The binder, a nanobody, covers a patch of a fructan hydrolase made of short strands and the loops between them, where aromatic side chains lie among acidic and small polar ones.

Target sequence: MYVARDKDGDLYLYKEQSVKNDNWESWQSGSDNPHDYLKLDPSLLPEVKWEDEGPTEVELVKKEKV

Starting nanobody: DVQLVESGGGLVNPGGSLRLSCAASGRTGSIGTMGWFRQAPGKEREFVVAIKRTGVTADAVSLEGRFTISRDNAKNTVYLQINSLRPEDTAVYYCASSPDNHLNFLNIEASFDYWGQGTLVTVSS

Here is the predicted structure of the unmutated complex.
């Protein structure tokens, strides 16, 4: 999974590696499936920037309940 | 809910110009992107142009810059200026909106949730 931040500050999670579209000022999914990306709370992951050369790879980890 | 109503369609001569309008109502604070599509008789609906709330635009390369979108956020309205009209521009023009400024250009139509009824543009041959 990958995350990337658009120029307007919106943050997205992608199933596949996204690529930057400078003209639209947003990252683009590598898939034509509209369900392969999800908008995240833009306050998450403040270290992820529009200026990054590529998307940041991440993973979801299920935590054990105590 | 967002409701979209197109207007301004009609009959025009080749080489002419036309301005379409699309007024949004309902939950308009959730609109991120607005755009225009068209469907010529017997053809699939195709993307024309889109505009973000910020004013950033993208258009279909095949239209050679003859289509210009503008947006008035205070009126929740987008406009489509069509210049140098050709008979092949004859189509029903649809306004569409998305809550998201994020378009998937591999499947643009799927990015839009709300659609108007369309307005017919006829260019005489």
């Amino acid at each position: 999974m990958y995350v990337a931040r658009d120029k307007d500050g919106d943050l997205y999670l992608y199933k596949e590696q996204s690529v930057k579209n400078d003209n639209w000022e947003s990252w683009q999914s590598g898939s034509d499936n509209p369900h392969d990306y999800l908008k995240l709370d833009p306050s998450l992951l403040p270290e992820v920037k529009w200026e990054d050369e590529g998307p940041t790879e991440v993973e979801l980890v299920k935590k054990e309940k105590v | 809910d967002v409701q979209l109503v197109e207007s301004g369609g009609g009959l025009v001569n080749p080489g002419g110009s036309l301005r379409l309008s699309c007024a949004a109502s309902g939950r308009t604070g959730s609109i991120g992107t607005m755009g225009w599509f068209r469907q010529a008789p017997g053809k699939e609906r195709e993307f024309v142009v889109a505009i973000k709330r910020t004013g950033v635009t993208a258009d279909a390369v095949s239209l050679e810059g003859r289509f210009t979108i503008s947006r008035d956020n205070a009126k929740n309205t987008v406009y489509l200026q069509i210049n140098s009209l050709r008979p092949e521009d004859t189509a029903v023009y649809y306004c569409a909106s998305s809550p998201d400024n994020h378009l998937n250009f591999l499947n643009i139509e799927a990015s839009f949730d709300y659609w108007g009824q369309g307005t017919l543009v006829t260019v005489s041959s």

Numbering runs sequentially along each chain, with no antibody scheme. At the start, the binder's CDR1 and CDR2 loops meet target Trp24, while CDR3 stretches from target Asp6 and Tyr12 across to Pro34. Every structure and outcome here comes from computational prediction, with no laboratory measurement behind it. Each round edits the template, the best binder so far, and is judged against it.

## Round 1

What happens with Leu103Ser and Phe105Tyr in CDR3? The pair underperforms in silico. Both original side chains rest against target Trp24, and their backbones hydrogen-bond to target Gln28. The variant cannot be placed reliably, so we can only suspect that added polarity suits the tryptophan poorly.

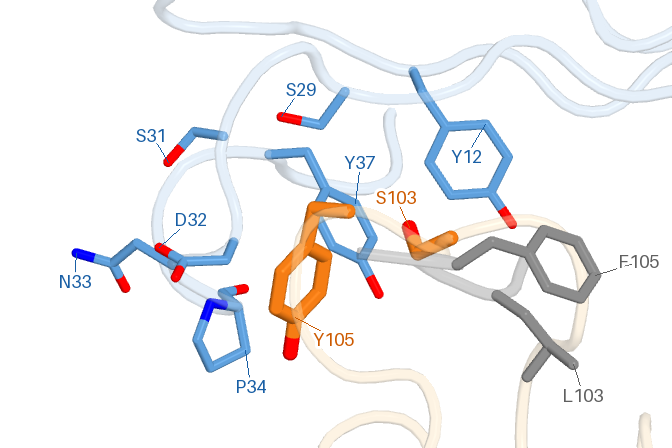
Phe105Tyr and Leu103Ser are laid onto the earlier pose near target Tyr12, Pro34 and Tyr37, with old side chains gray, new ones orange and target residues blue. The close-ups each come from a single predicted structure, whose polar contacts are dashed; a bond that most other predictions lack is treated as absent in the text.

## Round 2

How do Ala50Asp in CDR2 and Asn101Ser in CDR3 fare? Predicted affinity falls sharply. Ala50 grazes target Trp24, while Asn101 hydrogen-bonds to target Asp8 and, through its backbone, to Trp24. No dependable pose emerges; a charge beside the ring or a shortened reach toward Asp8 could be responsible.

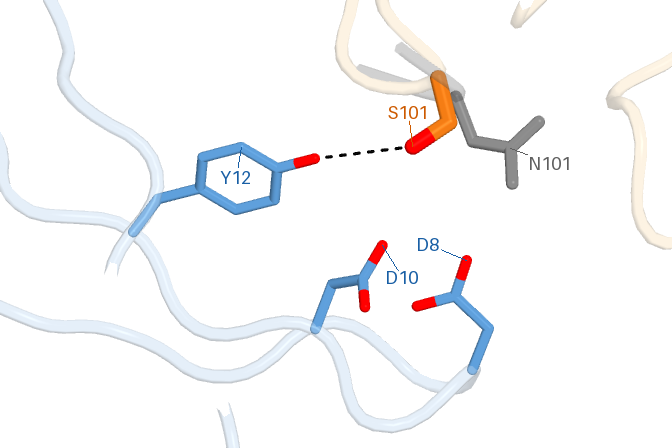
Asn101Ser is shown with target Asp8, Asp10 and Tyr12.

## Round 3

What does Asn104Glu do in CDR3? It is computed to be favorable. Asparagine hydrogen-bonds to the backbone of target Ser31. The longer glutamate instead lies against target Gln28, Ser29 and Tyr37, bonding to both the backbone and side chain of Ser29. That fit apparently outweighs the contacts lost between binder His102 and target Tyr14, and binder Ala110 and target Pro34. Glu104 enters the template.

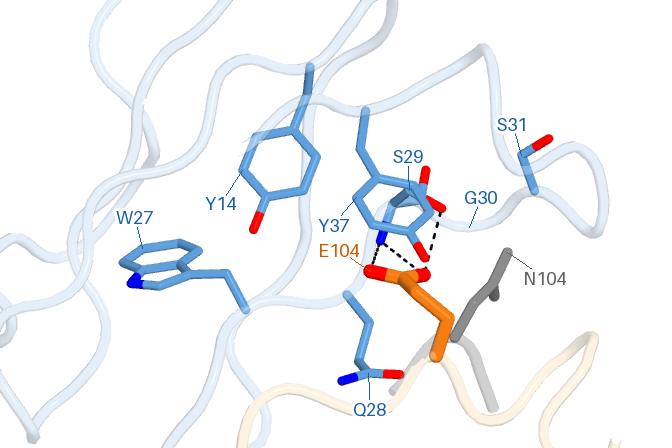
Asn104Glu is shown with target Gln28, Ser29, Ser31 and Tyr37.

## Round 4

And Thr57Phe in CDR2 with Leu103Phe? Together they are expected to reduce affinity. Position 57 remains at the fringe, and Phe103 keeps leucine's contact with target Trp24 and backbone bond to Gln28. The rings add bulk without new partners, but the contacts do not explain the decline.

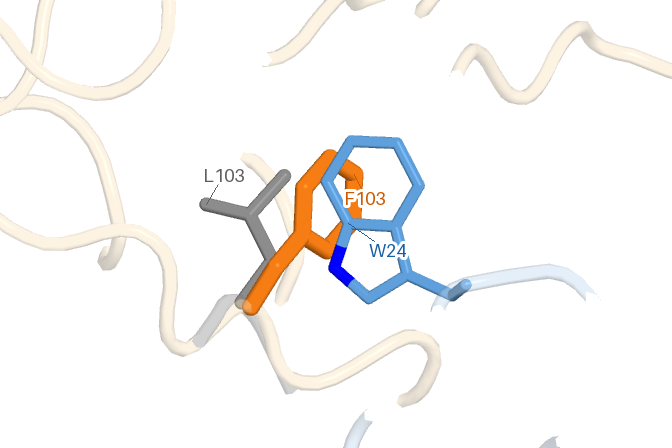
Leu103Phe is shown beside target Trp24.

## Round 5

How does CDR2 respond to Ala50Arg and Thr57Ala? The variant underperforms badly in silico. In the template, Ala50 sits against target Trp24, and Thr57 skims Asn23 and Trp24. The new pose is uncertain. As in round 2, a larger, charged residue at 50 may disturb the tryptophan's surroundings, though neither round isolates it.

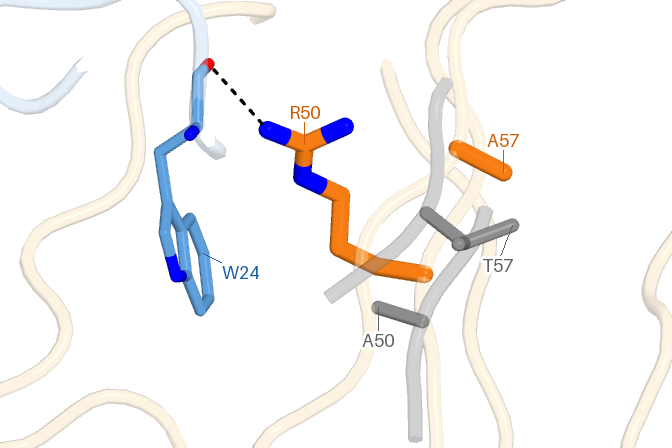
Ala50Arg and Thr57Ala are shown with target Trp24.

## Round 6

What follows from Asn101Tyr and Asn107Leu in CDR3? They are computed to be strongly unfavorable. Asn101 bonds through its backbone to target Trp24, and Asn107 nestles against target Asp32, bonding to its backbone. Leucine's side chain cannot hydrogen-bond and tyrosine needs more room, but without a trustworthy pose these remain conjectures.

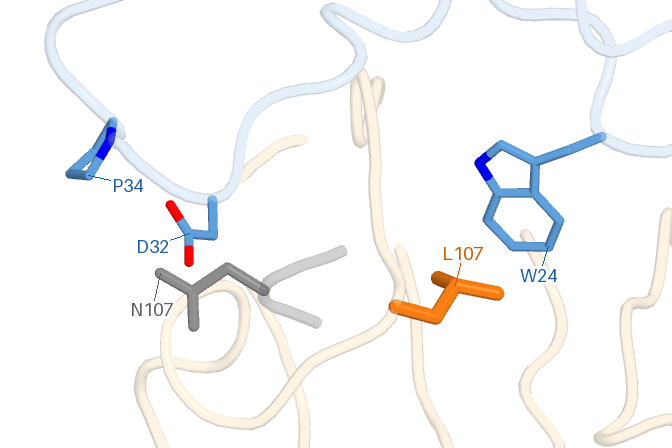
Asn107Leu is laid onto the earlier pose, with target Trp24, Asp32 and Pro34.

## Round 7

Where do Ile51Ser in CDR2 and Phe105Arg take us? Predicted affinity falls. Position 51 loses its faint touch on target Trp24. Arg105 keeps the Trp24 contact and backbone bond to target Gln28, but no longer lies against Gln28. Binder Thr33, Lys52 and Asn101 lose contacts with Trp24 while Val56, Ile108 and Ala110 gain contacts with the target, suggesting a shifted, poorer fit.

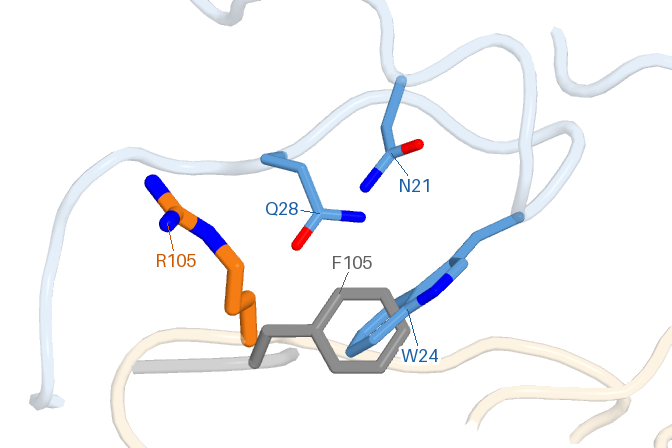
Phe105Arg is shown with target Asn21, Trp24 and Gln28.

## Round 8

What about Val56Thr in CDR2 with Glu104Asn? This combination underperforms in silico. Thr56 stays against target Trp24 and adds a hydrogen bond to Glu25, while Asn104 gives up target Ser29 for the Ser31 backbone. Since round 3 tests that exchange alone, losing glutamate is the likely cause.

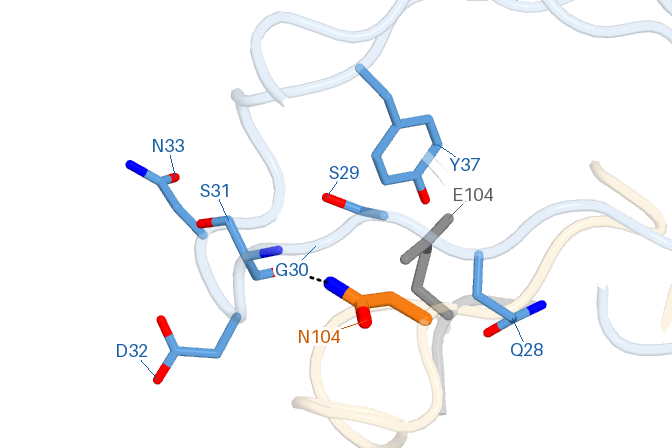
Glu104Asn is shown with target Gln28, Ser29, Ser31 and Tyr37.

## Round 9

What do His102Phe and Leu103Glu bring to CDR3? They are expected to reduce affinity greatly. His102 leans on target Tyr12 and hydrogen-bonds to Asp6 and the Trp27 backbone, bonds a phenyl ring cannot make. Glu103 would put charge where leucine meets target Trp24. Either could explain why the model finds no convincing placement.

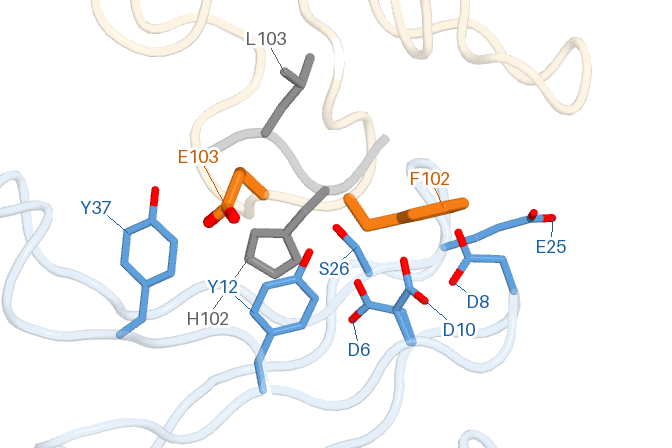
His102Phe and Leu103Glu are laid onto the earlier pose, with target Asp6, Asp8, Asp10 and Tyr12.

## Round 10

What does Phe105Thr do alone? Predicted affinity drops. Threonine keeps the backbone bond to target Gln28 and adds a side-chain bond, but loses phenylalanine's close fit against Trp24 and Gln28. Binder Asn101 also loses its backbone bond to Trp24. Nonpolar coverage seems worth more here than the added hydrogen bond.

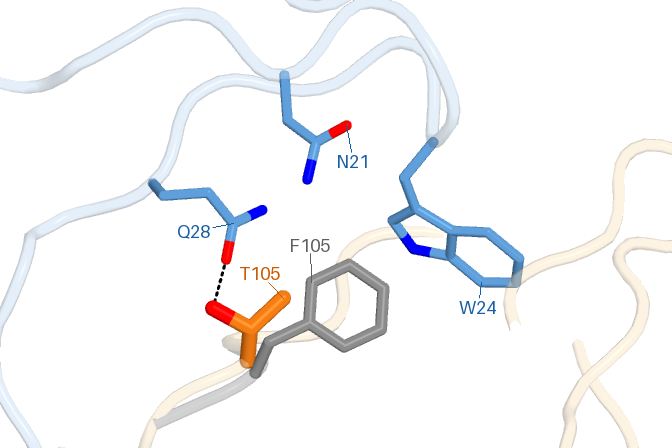
Phe105Thr is shown with target Asn21, Trp24 and Gln28.

## Round 11

How do Phe105Leu and Leu106Val compare? Predicted affinity is essentially unchanged, and the template stays. Leu105 still covers target Trp24 and Gln28, and Val106 still lies along target Gly30, Ser31 and Asp32. Nearby hydrogen bonds are traded, with binder Leu103 and Glu104 gaining as Asn101 and Asn107 lose. A sizeable aliphatic side chain can apparently stand in for the ring.

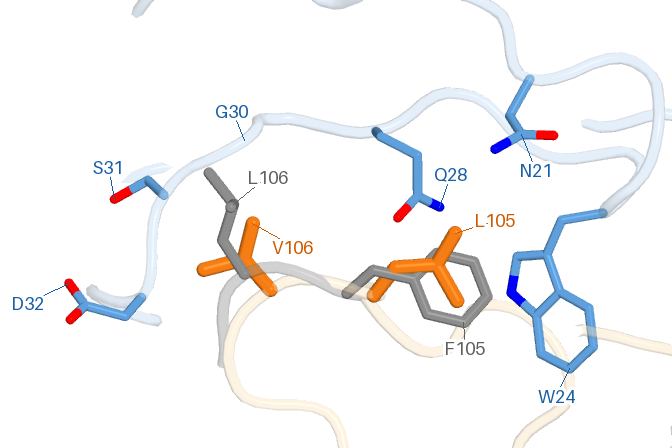
Phe105Leu and Leu106Val are shown with target Trp24, Gln28 and Gly30 to Asp32.

## Round 12

What comes of Thr33Val in CDR1 and Ile51Lys in CDR2? The pair outperforms the template in silico and is carried forward. Valine keeps threonine's contact with target Trp24, swapping a hydroxyl for a methyl that may suit the ring better. Lys51, like isoleucine, only brushes Trp24. Binder Asp100 gains a hydrogen bond to target Tyr12, though it also nears the like-charged Asp10. Neither edit can be credited alone.

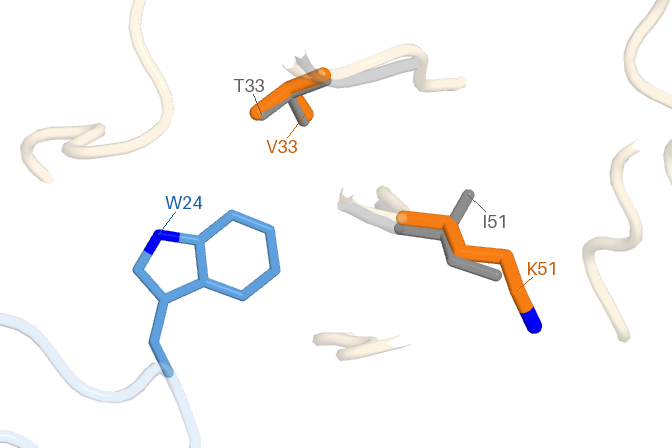
Thr33Val and Ile51Lys are shown with target Trp24.

## Round 13

What if we make Lys51Arg, keeping the charge? It is computed to be unfavorable. Both residues scarcely reach target Trp24, yet binder His102 loses the backbone bonds to target Trp24 and Ser26 that it has in this template. The effect looks indirect, perhaps passing through loop positioning.

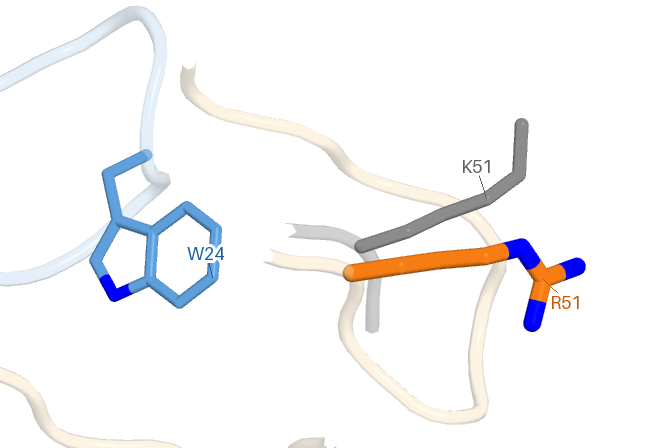
Lys51Arg is shown with target Trp24.

## Round 14

What is the effect of Thr54Ser in CDR2 and Pro99Leu in CDR3? They underperform in silico. Neither position holds a lasting contact with the target, before or after. Binder Asp100 moves away from target Asp10, but His102 again loses its backbone bonds to Trp24 and Ser26, which may be the cost.

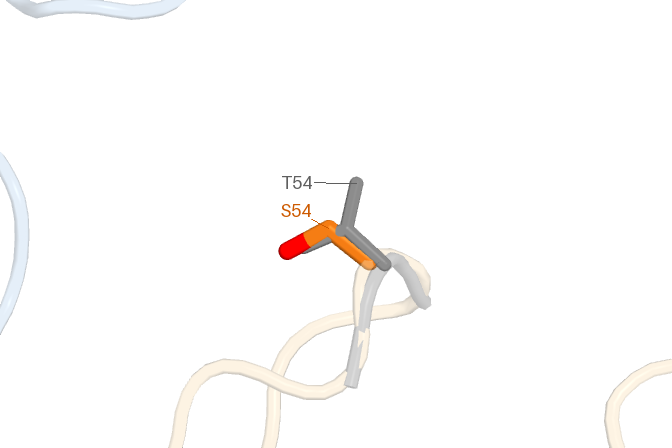
Thr54Ser is shown, with no target residue close enough to draw.

## Round 15

And Asn101Leu with Leu106Val? These are expected to reduce affinity. Leu101 touches target Asp8 but forfeits asparagine's hydrogen bonds to Asp8 and Trp24, and neighboring Asp100 and His102 lose hydrogen bonds too. Val106 keeps leucine's contacts, as in round 11, so suspicion falls on a nonpolar residue facing an acid.

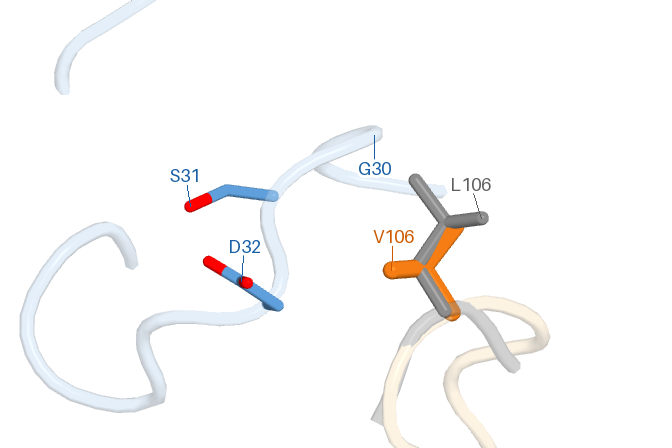
Leu106Val is shown with target Gly30, Ser31 and Asp32.

## Round 16

What happens when Gly32Lys in CDR1 accompanies Pro99Leu? Predicted affinity rises, and both edits join the template. Neither position touches the target consistently, but binder Asp100 gains a salt bridge with target Lys39, possibly through a change in loop shape. Pro99Leu also appears in round 14 with the opposite outcome, so either Lys32 or the combination may be responsible.

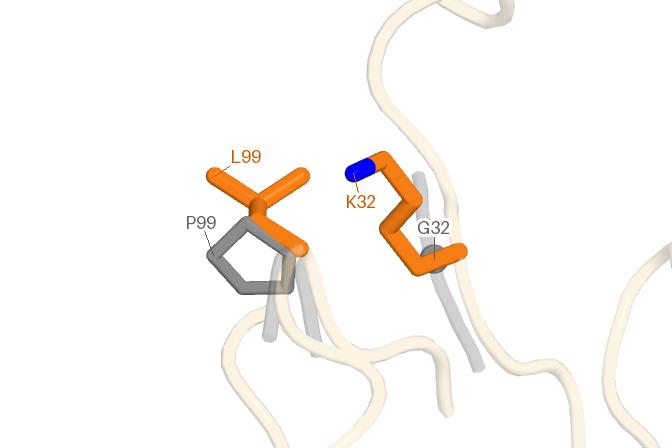
Gly32Lys and Pro99Leu are shown, with no target residue near enough to draw.

## Round 17

How do Thr57Ile and Phe105Gly turn out? They are computed to be highly unfavorable. Ile57 stays marginal. Gly105 retains the backbone bond to target Gln28 but has no side chain to cover Trp24 or Gln28, and binder Val33, Lys52 and Asn101 lose Trp24 contacts as well. Echoing round 10, this suggests that bulk at 105 helps seat the tryptophan.

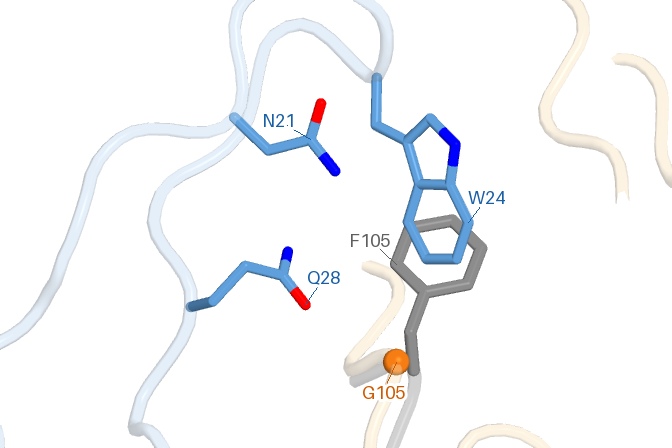
Phe105Gly is shown with target Asn21, Trp24 and Gln28.

## Round 18

What does Glu104Tyr offer? Predicted affinity falls steeply. Tyrosine still touches target Ser29 and Tyr37 and bonds to the backbone of target Ser31, Asp32 and Asn33. However, it lacks glutamate's Gln28 contact and hydrogen bonds to Ser29, as asparagine does. Which partners this position engages seems to matter more than how many.

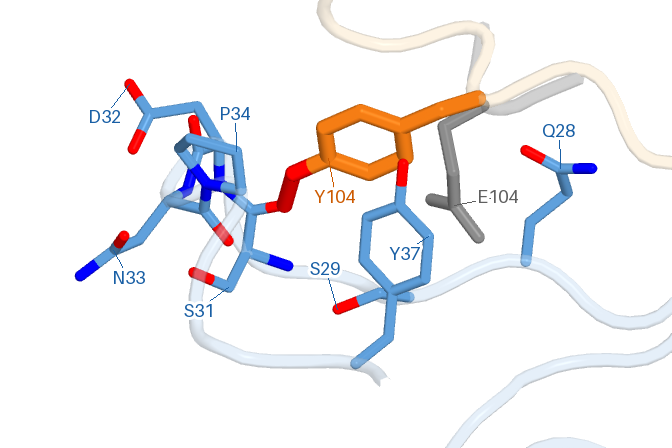
Glu104Tyr is shown with target Ser29, Ser31, Asp32, Asn33 and Tyr37.

## Round 19

How does Leu106Trp fare? It underperforms by a wide margin in silico. Leucine lies along target Gly30, Ser31 and Asp32, whereas tryptophan meets only Ser31, and binder His102 loses its backbone bonds to target Trp24 and Ser26. The indole is probably too bulky for a spot that accommodates leucine or valine.

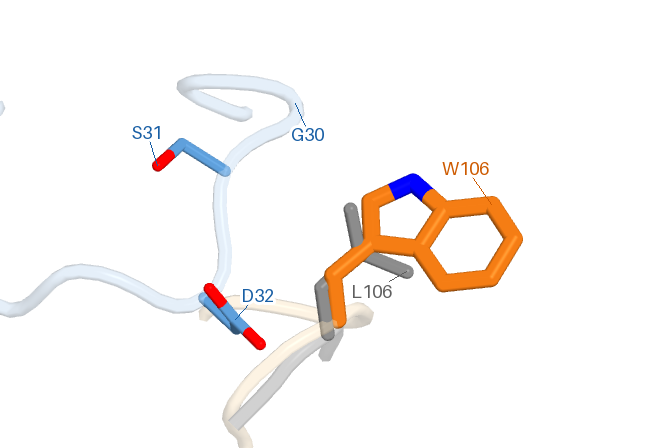
Leu106Trp is shown with target Gly30, Ser31 and Asp32.

## What the target wants

The best design is the template from round 16, carrying Gly32Lys, Thr33Val, Ile51Lys, Pro99Leu and Asn104Glu. Its predicted affinity is far above that of the start, and its modelled interface is moderately confident.

Final nanobody: DVQLVESGGGLVNPGGSLRLSCAASGRTGSIKVMGWFRQAPGKEREFVVAKKRTGVTADAVSLEGRFTISRDNAKNTVYLQINSLRPEDTAVYYCASSLDNHLEFLNIEASFDYWGQGTLVTVSS

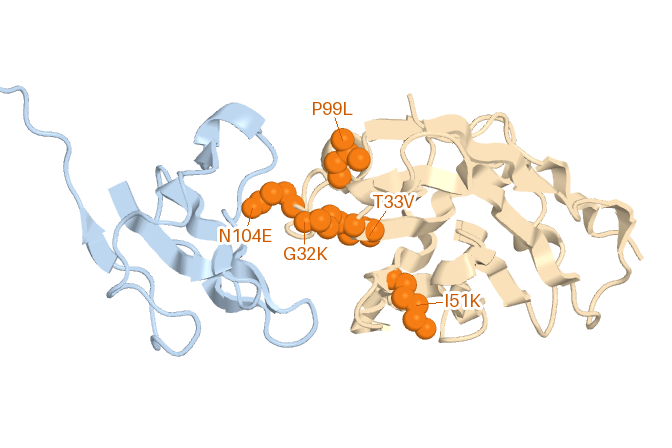
The final complex is shown with the target pale blue, the binder pale orange and side chains that differ from the start as orange spheres.

The predictions favor surrounding target Trp24 with nonpolar surface, supplied by binder Val33, Val56, Ala58, Leu103 and Phe105, while Lys52 lies against it and bonds to its backbone. Position 105 appears to need a large hydrophobic side chain, phenylalanine or perhaps leucine.

Elsewhere they favor well-placed polar groups on the binder: Asp100 toward target Lys39, Asn101 toward Asp8, His102 against Tyr12 and Tyr14 and bonded to Asp6, Glu104 at Ser29, and Asn107 at the Asp32 backbone. Position 106 suits a modest aliphatic residue along target Gly30 to Asp32.

They disfavor tyrosine at binder position 104, tryptophan at 106, a small residue at 105 and arginine at 51. On the weaker evidence of paired edits, they also argue against charge at 50 or 103 and against replacing Asn101 or His102.